# Editing a minibinder against a bacterial cytochrome c domain

A histidine, the second of an adjacent pair, stood out on the target, a bacterial cytochrome c domain-containing protein. With a ring that can both pack and form hydrogen bonds, it met a loop and the tail of a 64-residue, three-helix minibinder.

Target sequence: MPKTNKNIGSKNSRIWIAWIFVITLFGGYLYQQGSSPLKALANAPSPAEIEQGKKLFAQNCSSCHGVEGVGQNPESPNGGMLAEGGYLAPALNGTGHAWHHPNSVLFKTIKHGSIASDSSMRAFSNSLSDKEIVMIIHYFKSLWPDPIREKHSNLNKEEV

Starting binder: MTEEERERKRRKLRRAKADARAMLKYYENPNSEMYKRIQKFLDEATDDNFDEYEEYYLEYISPL

Folding the sequences together gives this model.
């Protein structure tokens, strides 16, 4: 006959439940710690992340980068320096040069603003979280043709 | 080419090189293709050849 009775089994259950609780909390803590922006950008997004990124893009990006990332001037998708000064916002839909830049540079450009001295692309670190920036990048990468997205994936492996 | 056009091209090259030098901070791996592109541009672009480099710079190097 097993040695379990209500009192002994109850004490063993409390210890076992306590360890399950500790393991669950520690597992939850590790899950949160493992979600860096670059790791998140290396993974495939969920449909919900793309949809949220689309909303964030419309709110924060499309006024300069165009609806669906077509660029400030779709006839000049690479954007760049203007003759009179200033900086034309490039396309983000795969027709411009954004895919030549690794995930780390795409993320840093949104978070910290454009490196280009004449650009009006401000830092978003004070208004967007890292997760929101990741969702924006996932959204505009979803606009890219599959061959472009594959080339960009390979480029990111070289930057590791 | 006019003197004004020449001065405008010189200013564009200086801006492009300043931006390119700043971008090296983002491309920390010297073996990456982008780092090599930036360094080659910094080493080779001059007032005399920037017309040939401008389209390449814009597509393959320039910041977003």
């Amino acid at each position: 006959m097993p040695k379990t009775n209500k009192n002994i089994g109850s004490k063993n259950s409390r210890i076992w439940i306590a360890w399950i609780f500790v393991i669950t909390l520690f597992g939850g803590y590790l899950y949160q710690q493992g979600s860096s922006p670059l790791k998140a950008l290396a993974n495939a997004p969920s449909p919900a992340e793309i949809e949220q990124g689309k909303k964030l893009f419309a709110q924060n990006c499309s006024s300069c980068h165009g609806v669906e990332g077509v660029g400030q001037n779709p006839e000049s998708p690479n954007g760049g320096m203007l003759a009179e000064g200033g900086y034309l916002a490039p396309a983000l839909n795969g027709t411009g040069h954004a895919w030549h830049h690794p995930n780390s540079v795409l993320f840093k450009t949104i978070k910290h603003g454009s490196i280009a001295s004449d650009s009006s692309m401000r830092a978003f670190s004070n208004s967007l979280s890292d997760k929101e920036i990741v969702m924006i990048i996932h959204y505009f990468k979803s606009l890219w043709p599959d061959p472009i997205r594959e080339k960009h994936s390979n480029l990111n492996k070289e930057e590791v | 080419m006019t003197e004004e056009e020449r001065e405008r091209k010189r200013r564009k090259l200086r801006r492009a090189k300043a931006d390119a030098r700043a971008m090296l901070k983002y491309y920390e791996n010297p073996n990456s293709e982008m780092y090599k592109r930036i360094q080659k541009f910094l080493d080779e672009a001059t007032d005399d050849n920037f017309d040939e480099y401008e389209e390449y710079y814009l597509e393959y190097i320039s910041p977003l």

That histidine was the target's His101. The binder's first helix lay along the target's Met81, Ile115 and Val105, while its tail, Ser62 to Leu64, reached Tyr87, His97 and His101. All structures and outcomes here were predicted by computation, and none was tested in an experiment.

Each mutant was compared with the template, the best design up to that point. Residue numbers up to 64 refer to the binder, and higher ones to the target.

## Lysine in place of Pro63

Incorporating lysine in place of Pro63 was predicted to reduce affinity sharply. Proline had rested against the target's Ala116 and made a backbone hydrogen bond to Tyr87. Lysine lay against Asn78 instead, and its neighbour Ser62 lost its bond to His101, so the disturbance spread along the tail.

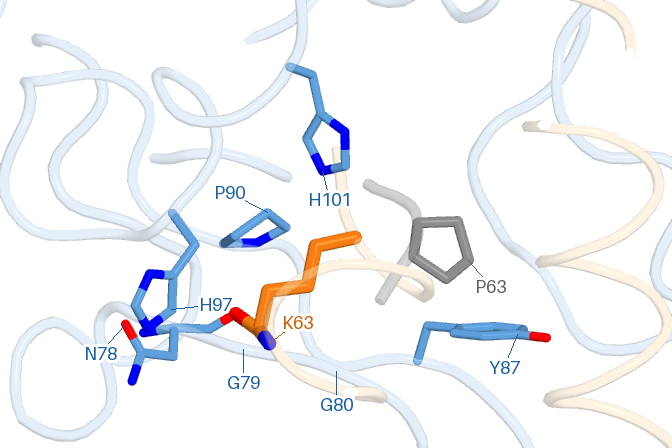
Lysine (orange) in place of Pro63 (gray), with target residues including Asn78, Tyr87 and His101 in blue. These views use one predicted model apiece and draw its polar contacts as dashes; a bond that most other predictions lack is treated as absent in the text.

## Glutamine in place of Ser62

The mutant with glutamine in place of Ser62 was classed as affinity-neutral in the prediction. Serine's backbone bond to the target's His101 gave way to hydrogen bonds with His97 and the backbone of Asn78 and Gly80. New polar contacts need not pay off, since each must displace water.

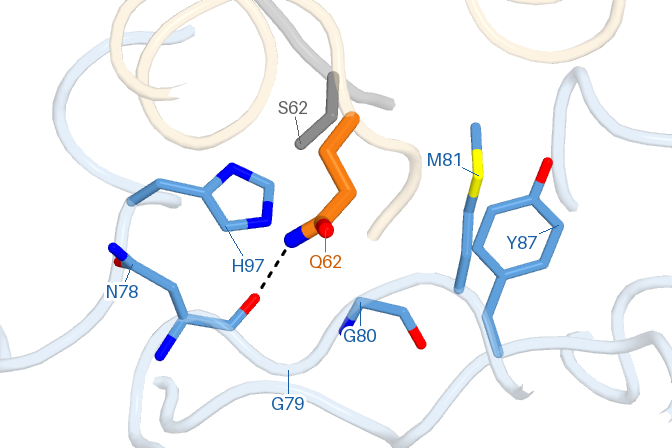
Glutamine in place of Ser62, near the target's Asn78, Gly80 and His97.

## Phenylalanine in place of Pro63

Within the binder, phenylalanine in place of Pro63 did not appreciably alter predicted affinity. The new ring settled against the target's Ser114, giving up Ala116 and the bond to Tyr87, which the binder's Asp19 now hydrogen-bonded. Losing proline's own contacts was therefore unlikely to be the whole explanation for lysine's result.

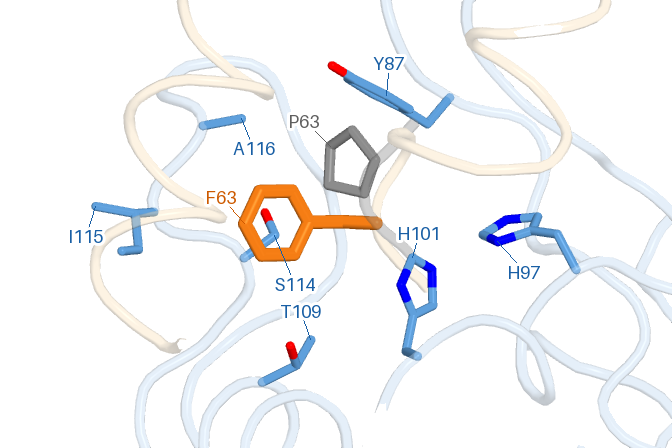
Phenylalanine in place of Pro63, with the target's Tyr87, Ser114 and Ala116.

## Lysine, glutamate, aspartate and leucine in place of Arg37, Tyr57, Glu59 and Pro63

The variant with these four edits lost predicted affinity. The binder shifted, and Leu63 met the target's His101, Val105 and Thr109 rather than Tyr87 and Ala116. Asp59 engaged His97, while Lys37 and Glu57 lost their predecessors' faint contacts. No single edit could be blamed.

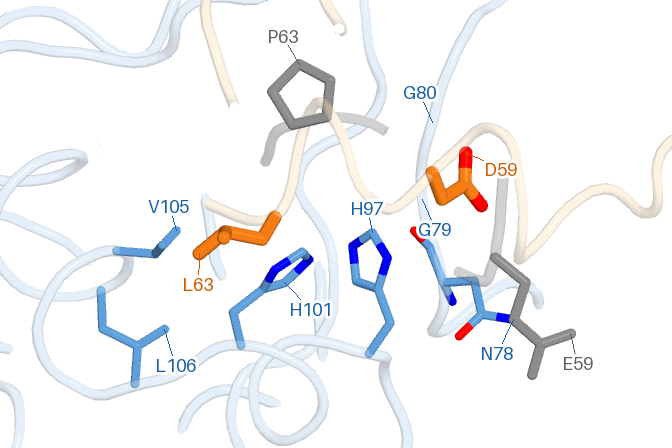
Leucine in place of Pro63 and aspartate in place of Glu59, with the old binder laid onto the new pose near the target's His97, His101 and Val105.

## Lysine in place of Arg15

Carrying lysine in place of Arg15, the modelled complex appeared about as stable as the template's. Lysine kept arginine's salt bridge with the target's Asp118 and its packing against Met81, and also reached Gly86 and Tyr87. Either long, positively charged side chain seemed adequate.

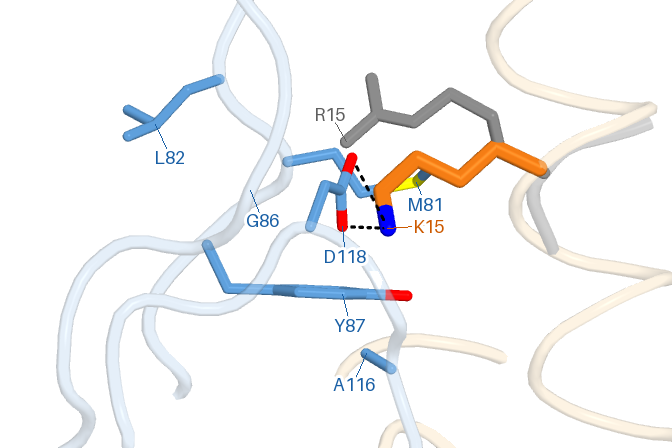
Lysine in place of Arg15, beside the target's Met81, Tyr87 and Asp118.

## Isoleucine, glutamine, phenylalanine and tryptophan in place of Ala22, Leu58, Tyr60 and Ser62

After these four edits, computed affinity was about the same, although the binder moved. Ile22 pressed against the target's Ile115, and Trp62 spread across Gly80, Tyr87, Ala116 and Ser119. Meanwhile, position 58 let go of Asn78 and position 60 of His100. Gains and losses may have cancelled.

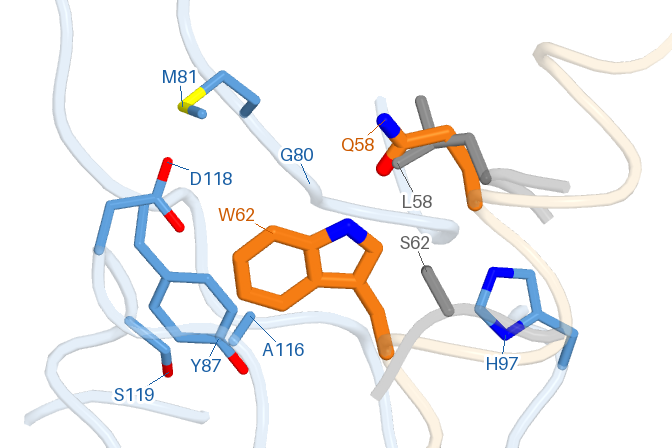
Tryptophan in place of Ser62 and glutamine in place of Leu58, with the old binder laid onto the new pose near the target's Gly80, Tyr87 and Ala116.

## Alanine, glutamate, tyrosine and asparagine in place of Lys12, Asp19, Leu58 and Leu64

Incorporating these four edits was predicted to reduce affinity greatly. The original residues had touched the target's Met81, Ala116, Asn78 and the surface around Ala98, respectively. The mutant could not be placed reliably, leaving no new contacts to interpret. Removing packing at several sites at once was a plausible cause.

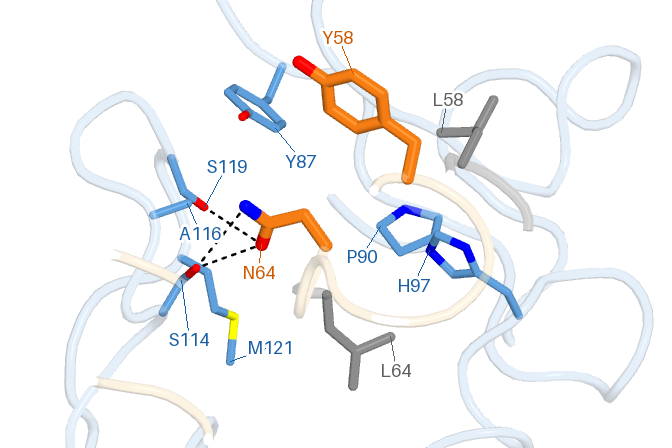
Asparagine in place of Leu64 and tyrosine in place of Leu58, with the target's Tyr87, His97 and Ser114.

## Isoleucine in place of Leu58

With isoleucine in place of Leu58, the predicted classification was affinity-neutral. Both isomers leaned on the target's Asn78, suggesting that this contact was indifferent to where the side chain branched. The starting design remained the template.

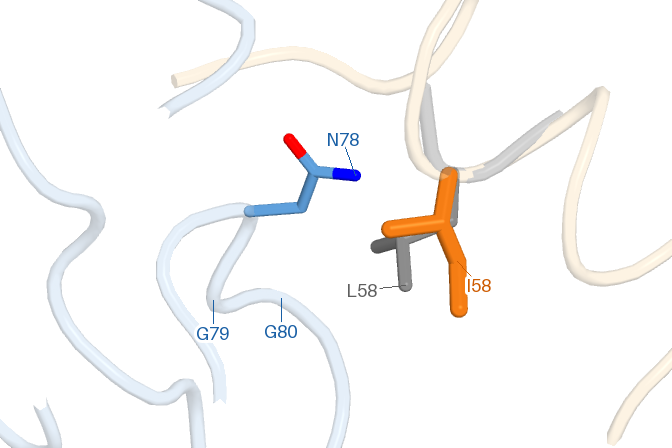
Isoleucine in place of Leu58, beside the target's Asn78, Gly79 and Gly80.

## Glycine in place of Ser62

Putting glycine in place of Ser62 increased the binder's predicted affinity. Its backbone kept the hydrogen bond to the target's His101 and added one to His97. Elsewhere, the binder's Asp19 gained a bond to Tyr87 as Pro63 lost its own. Glycine can adopt backbone angles that strain other residues, which may have let the tail fit the histidines better. This mutant became the template.

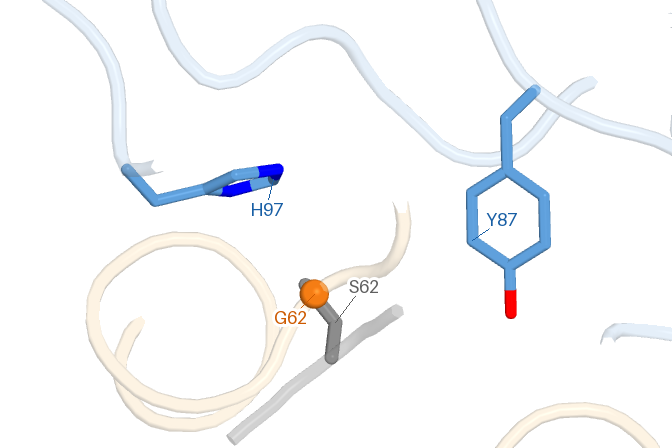
Glycine in place of Ser62, with the target's Tyr87 and His97.

## Methionine in place of Tyr57

The variant with methionine in place of Tyr57 lost a great deal of predicted affinity. Tyrosine had only grazed the target in the starting design, but in the Gly62 template it lay against Met81 and Tyr87 and hydrogen-bonded to the latter. Methionine held no lasting contact, probably because it offered neither a flat ring nor a hydroxyl.

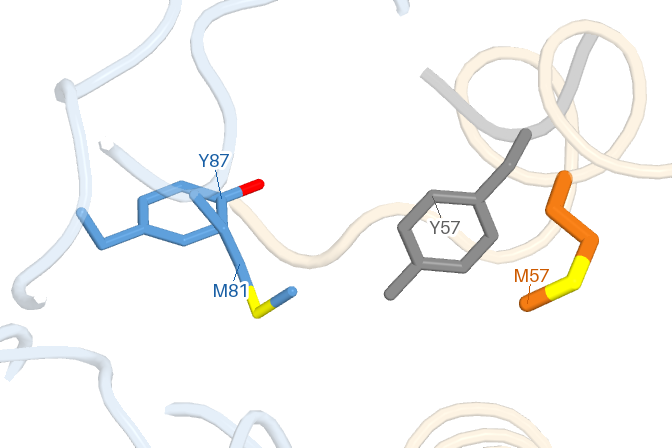
Methionine in place of Tyr57, with the target's Met81 and Tyr87.

## Tryptophan in place of Tyr26

Carrying tryptophan in place of Tyr26, the modelled complex appeared more stable than the template's. Tryptophan retained tyrosine's contacts with the target's Val105, Lys108 and Ile115 and extended to Thr109. Its larger ring system probably covered this largely nonpolar patch more fully. Trp26 joined Gly62 in the template.

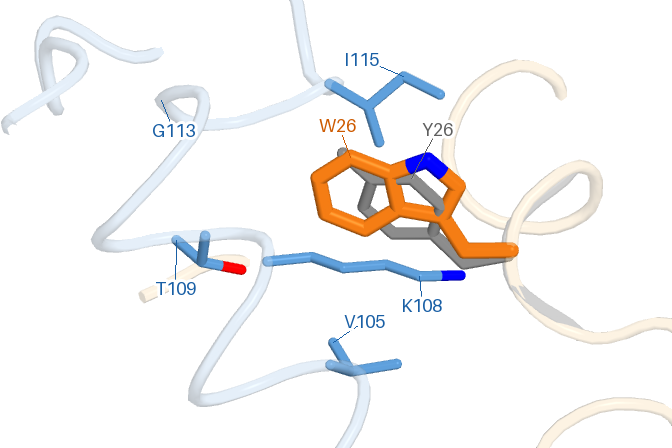
Tryptophan in place of Tyr26, among the target's Val105, Lys108, Thr109 and Ile115.

## Histidine in place of Asp19

With histidine in place of Asp19, predicted affinity was lower. Aspartate had sat near the like charge of the target's Asp118, yet it hydrogen-bonded to Tyr87 and the backbone of Ser117 and Asp118. Histidine simply lay against Ile115 and Ala116. In this template, the lost bonds apparently outweighed any relief from repulsion.

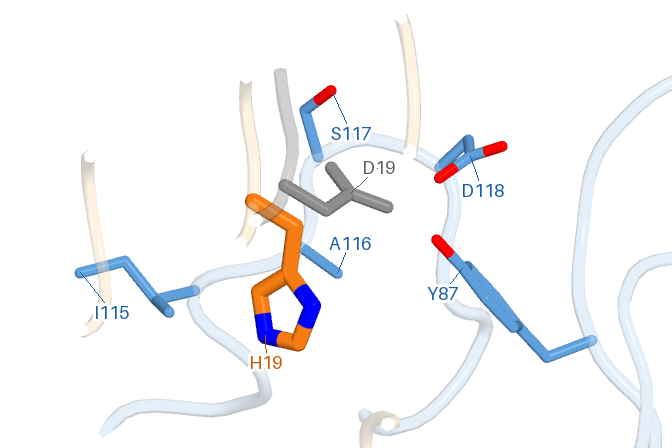
Histidine in place of Asp19, with the target's Tyr87 and Ile115 to Asp118.

## Glutamine in place of Met34

Incorporating glutamine in place of Met34 was predicted to leave affinity essentially unchanged. Glutamine preserved the packing against the target's His100 and added a bond to its backbone. The binder's Arg37 and Asp19 lost hydrogen bonds, however, perhaps offsetting the gain.

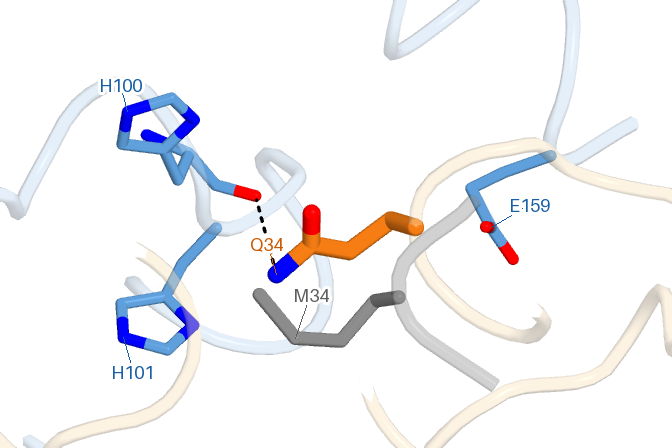
Glutamine in place of Met34, near the target's His100, His101 and Glu159.

## Arginine in place of Glu33

The mutant with arginine in place of Glu33 was computed to be affinity-neutral. Glutamate had merely brushed the target's Glu159, whereas arginine engaged Glu158 through packing, a backbone hydrogen bond and a salt bridge. These contacts looked favorable and did not explain the unchanged result.

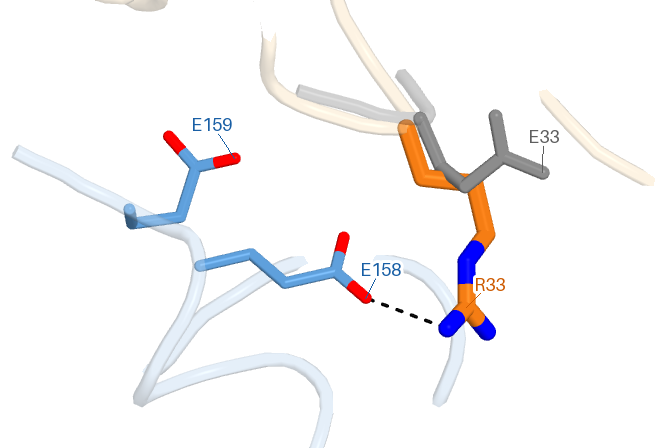
Arginine in place of Glu33, beside the target's Glu158 and Glu159.

## Aspartate in place of Glu55

Within the third helix, aspartate in place of Glu55 made little difference to predicted affinity. Neither residue stayed in contact with the target, and the edit preserved the negative charge.

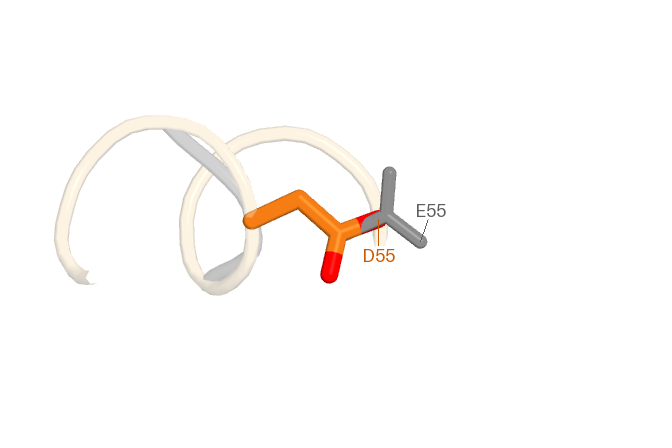
Aspartate in place of Glu55, with no target residue close enough to draw.

## Valine in place of Pro63

The variant with valine in place of Pro63 suffered a large loss of predicted affinity. Proline had nestled against the target's Tyr87 and Ala116, with a backbone bond to His97. Valine moved to His101, Val105 and Thr109, as leucine had earlier, and in the shifted binder Lys12 and Arg15 left Met81. Since only phenylalanine had matched proline, a ring here may have helped to seat the tail.

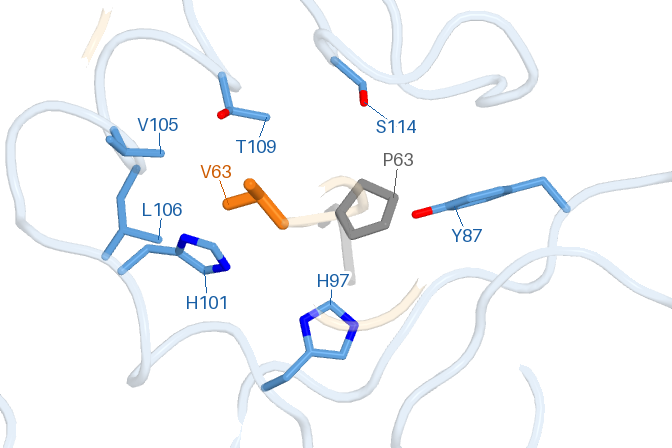
Valine in place of Pro63, with the target's Tyr87, His101, Val105 and Thr109.

## Leucine, histidine, arginine and glutamine in place of Arg8, Asp19, Glu33 and Met34

Carrying these four edits, the modelled complex appeared more stable than the template's, and all were kept. Leu8 reached the target's Ala83, where arginine had made no lasting contact. His19 again traded hydrogen bonds for a position against Ile115 and Ala116, Arg33 paired with Glu158, and Gln34 bonded to the His100 backbone while also touching Leu155.

Individually, His19 had lowered predicted affinity, and Arg33 and Gln34 had been neutral. Leu8 was never tried alone, so its contribution could not be separated from cooperation among the edits.

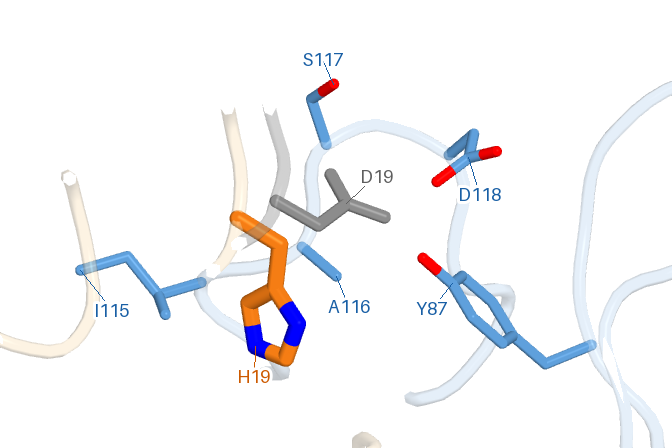
Histidine in place of Asp19, with the target's Tyr87, Ile115, Ala116 and Asp118.

## The final design and the target's preferences

That last mutant was the best overall, with a confidently modelled interface and far better predicted binding than the start. It carried Leu8, His19, Trp26, Arg33, Gln34 and Gly62.

Final binder: MTEEERELKRRKLRRAKAHARAMLKWYENPNSRQYKRIQKFLDEATDDNFDEYEEYYLEYIGPL

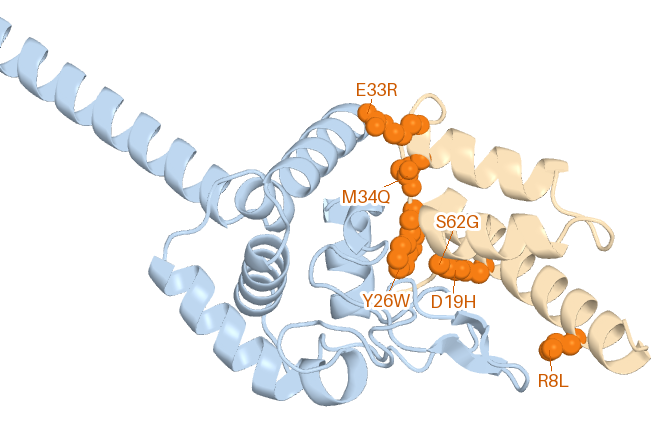
The final complex, with the target pale blue, the binder pale orange and side chains that differ from the start as orange spheres.

On the binder's first helix, the predictions favored a large aromatic at position 26, covering the target's Val105, Thr109 and Ile115, and accepted either arginine or lysine at 15, opposite Asp118. Toward the tail, they favored tyrosine at 57 against Met81 and Tyr87, glycine at 62 with its backbone facing His97 and His101, and proline at 63, where phenylalanine was tolerated in the starting design. Nonpolar Leu8, His19, positively charged Arg33 and polar Gln34 were favored as a set.

The predictions argued against lysine or valine at 63, methionine at 57, histidine at 19 on its own, and the combined replacement tried at 12, 19, 58 and 64. Overall, they favored aromatic packing on the target's nonpolar patches and a glycine-proline tail that brought its backbone to the histidines.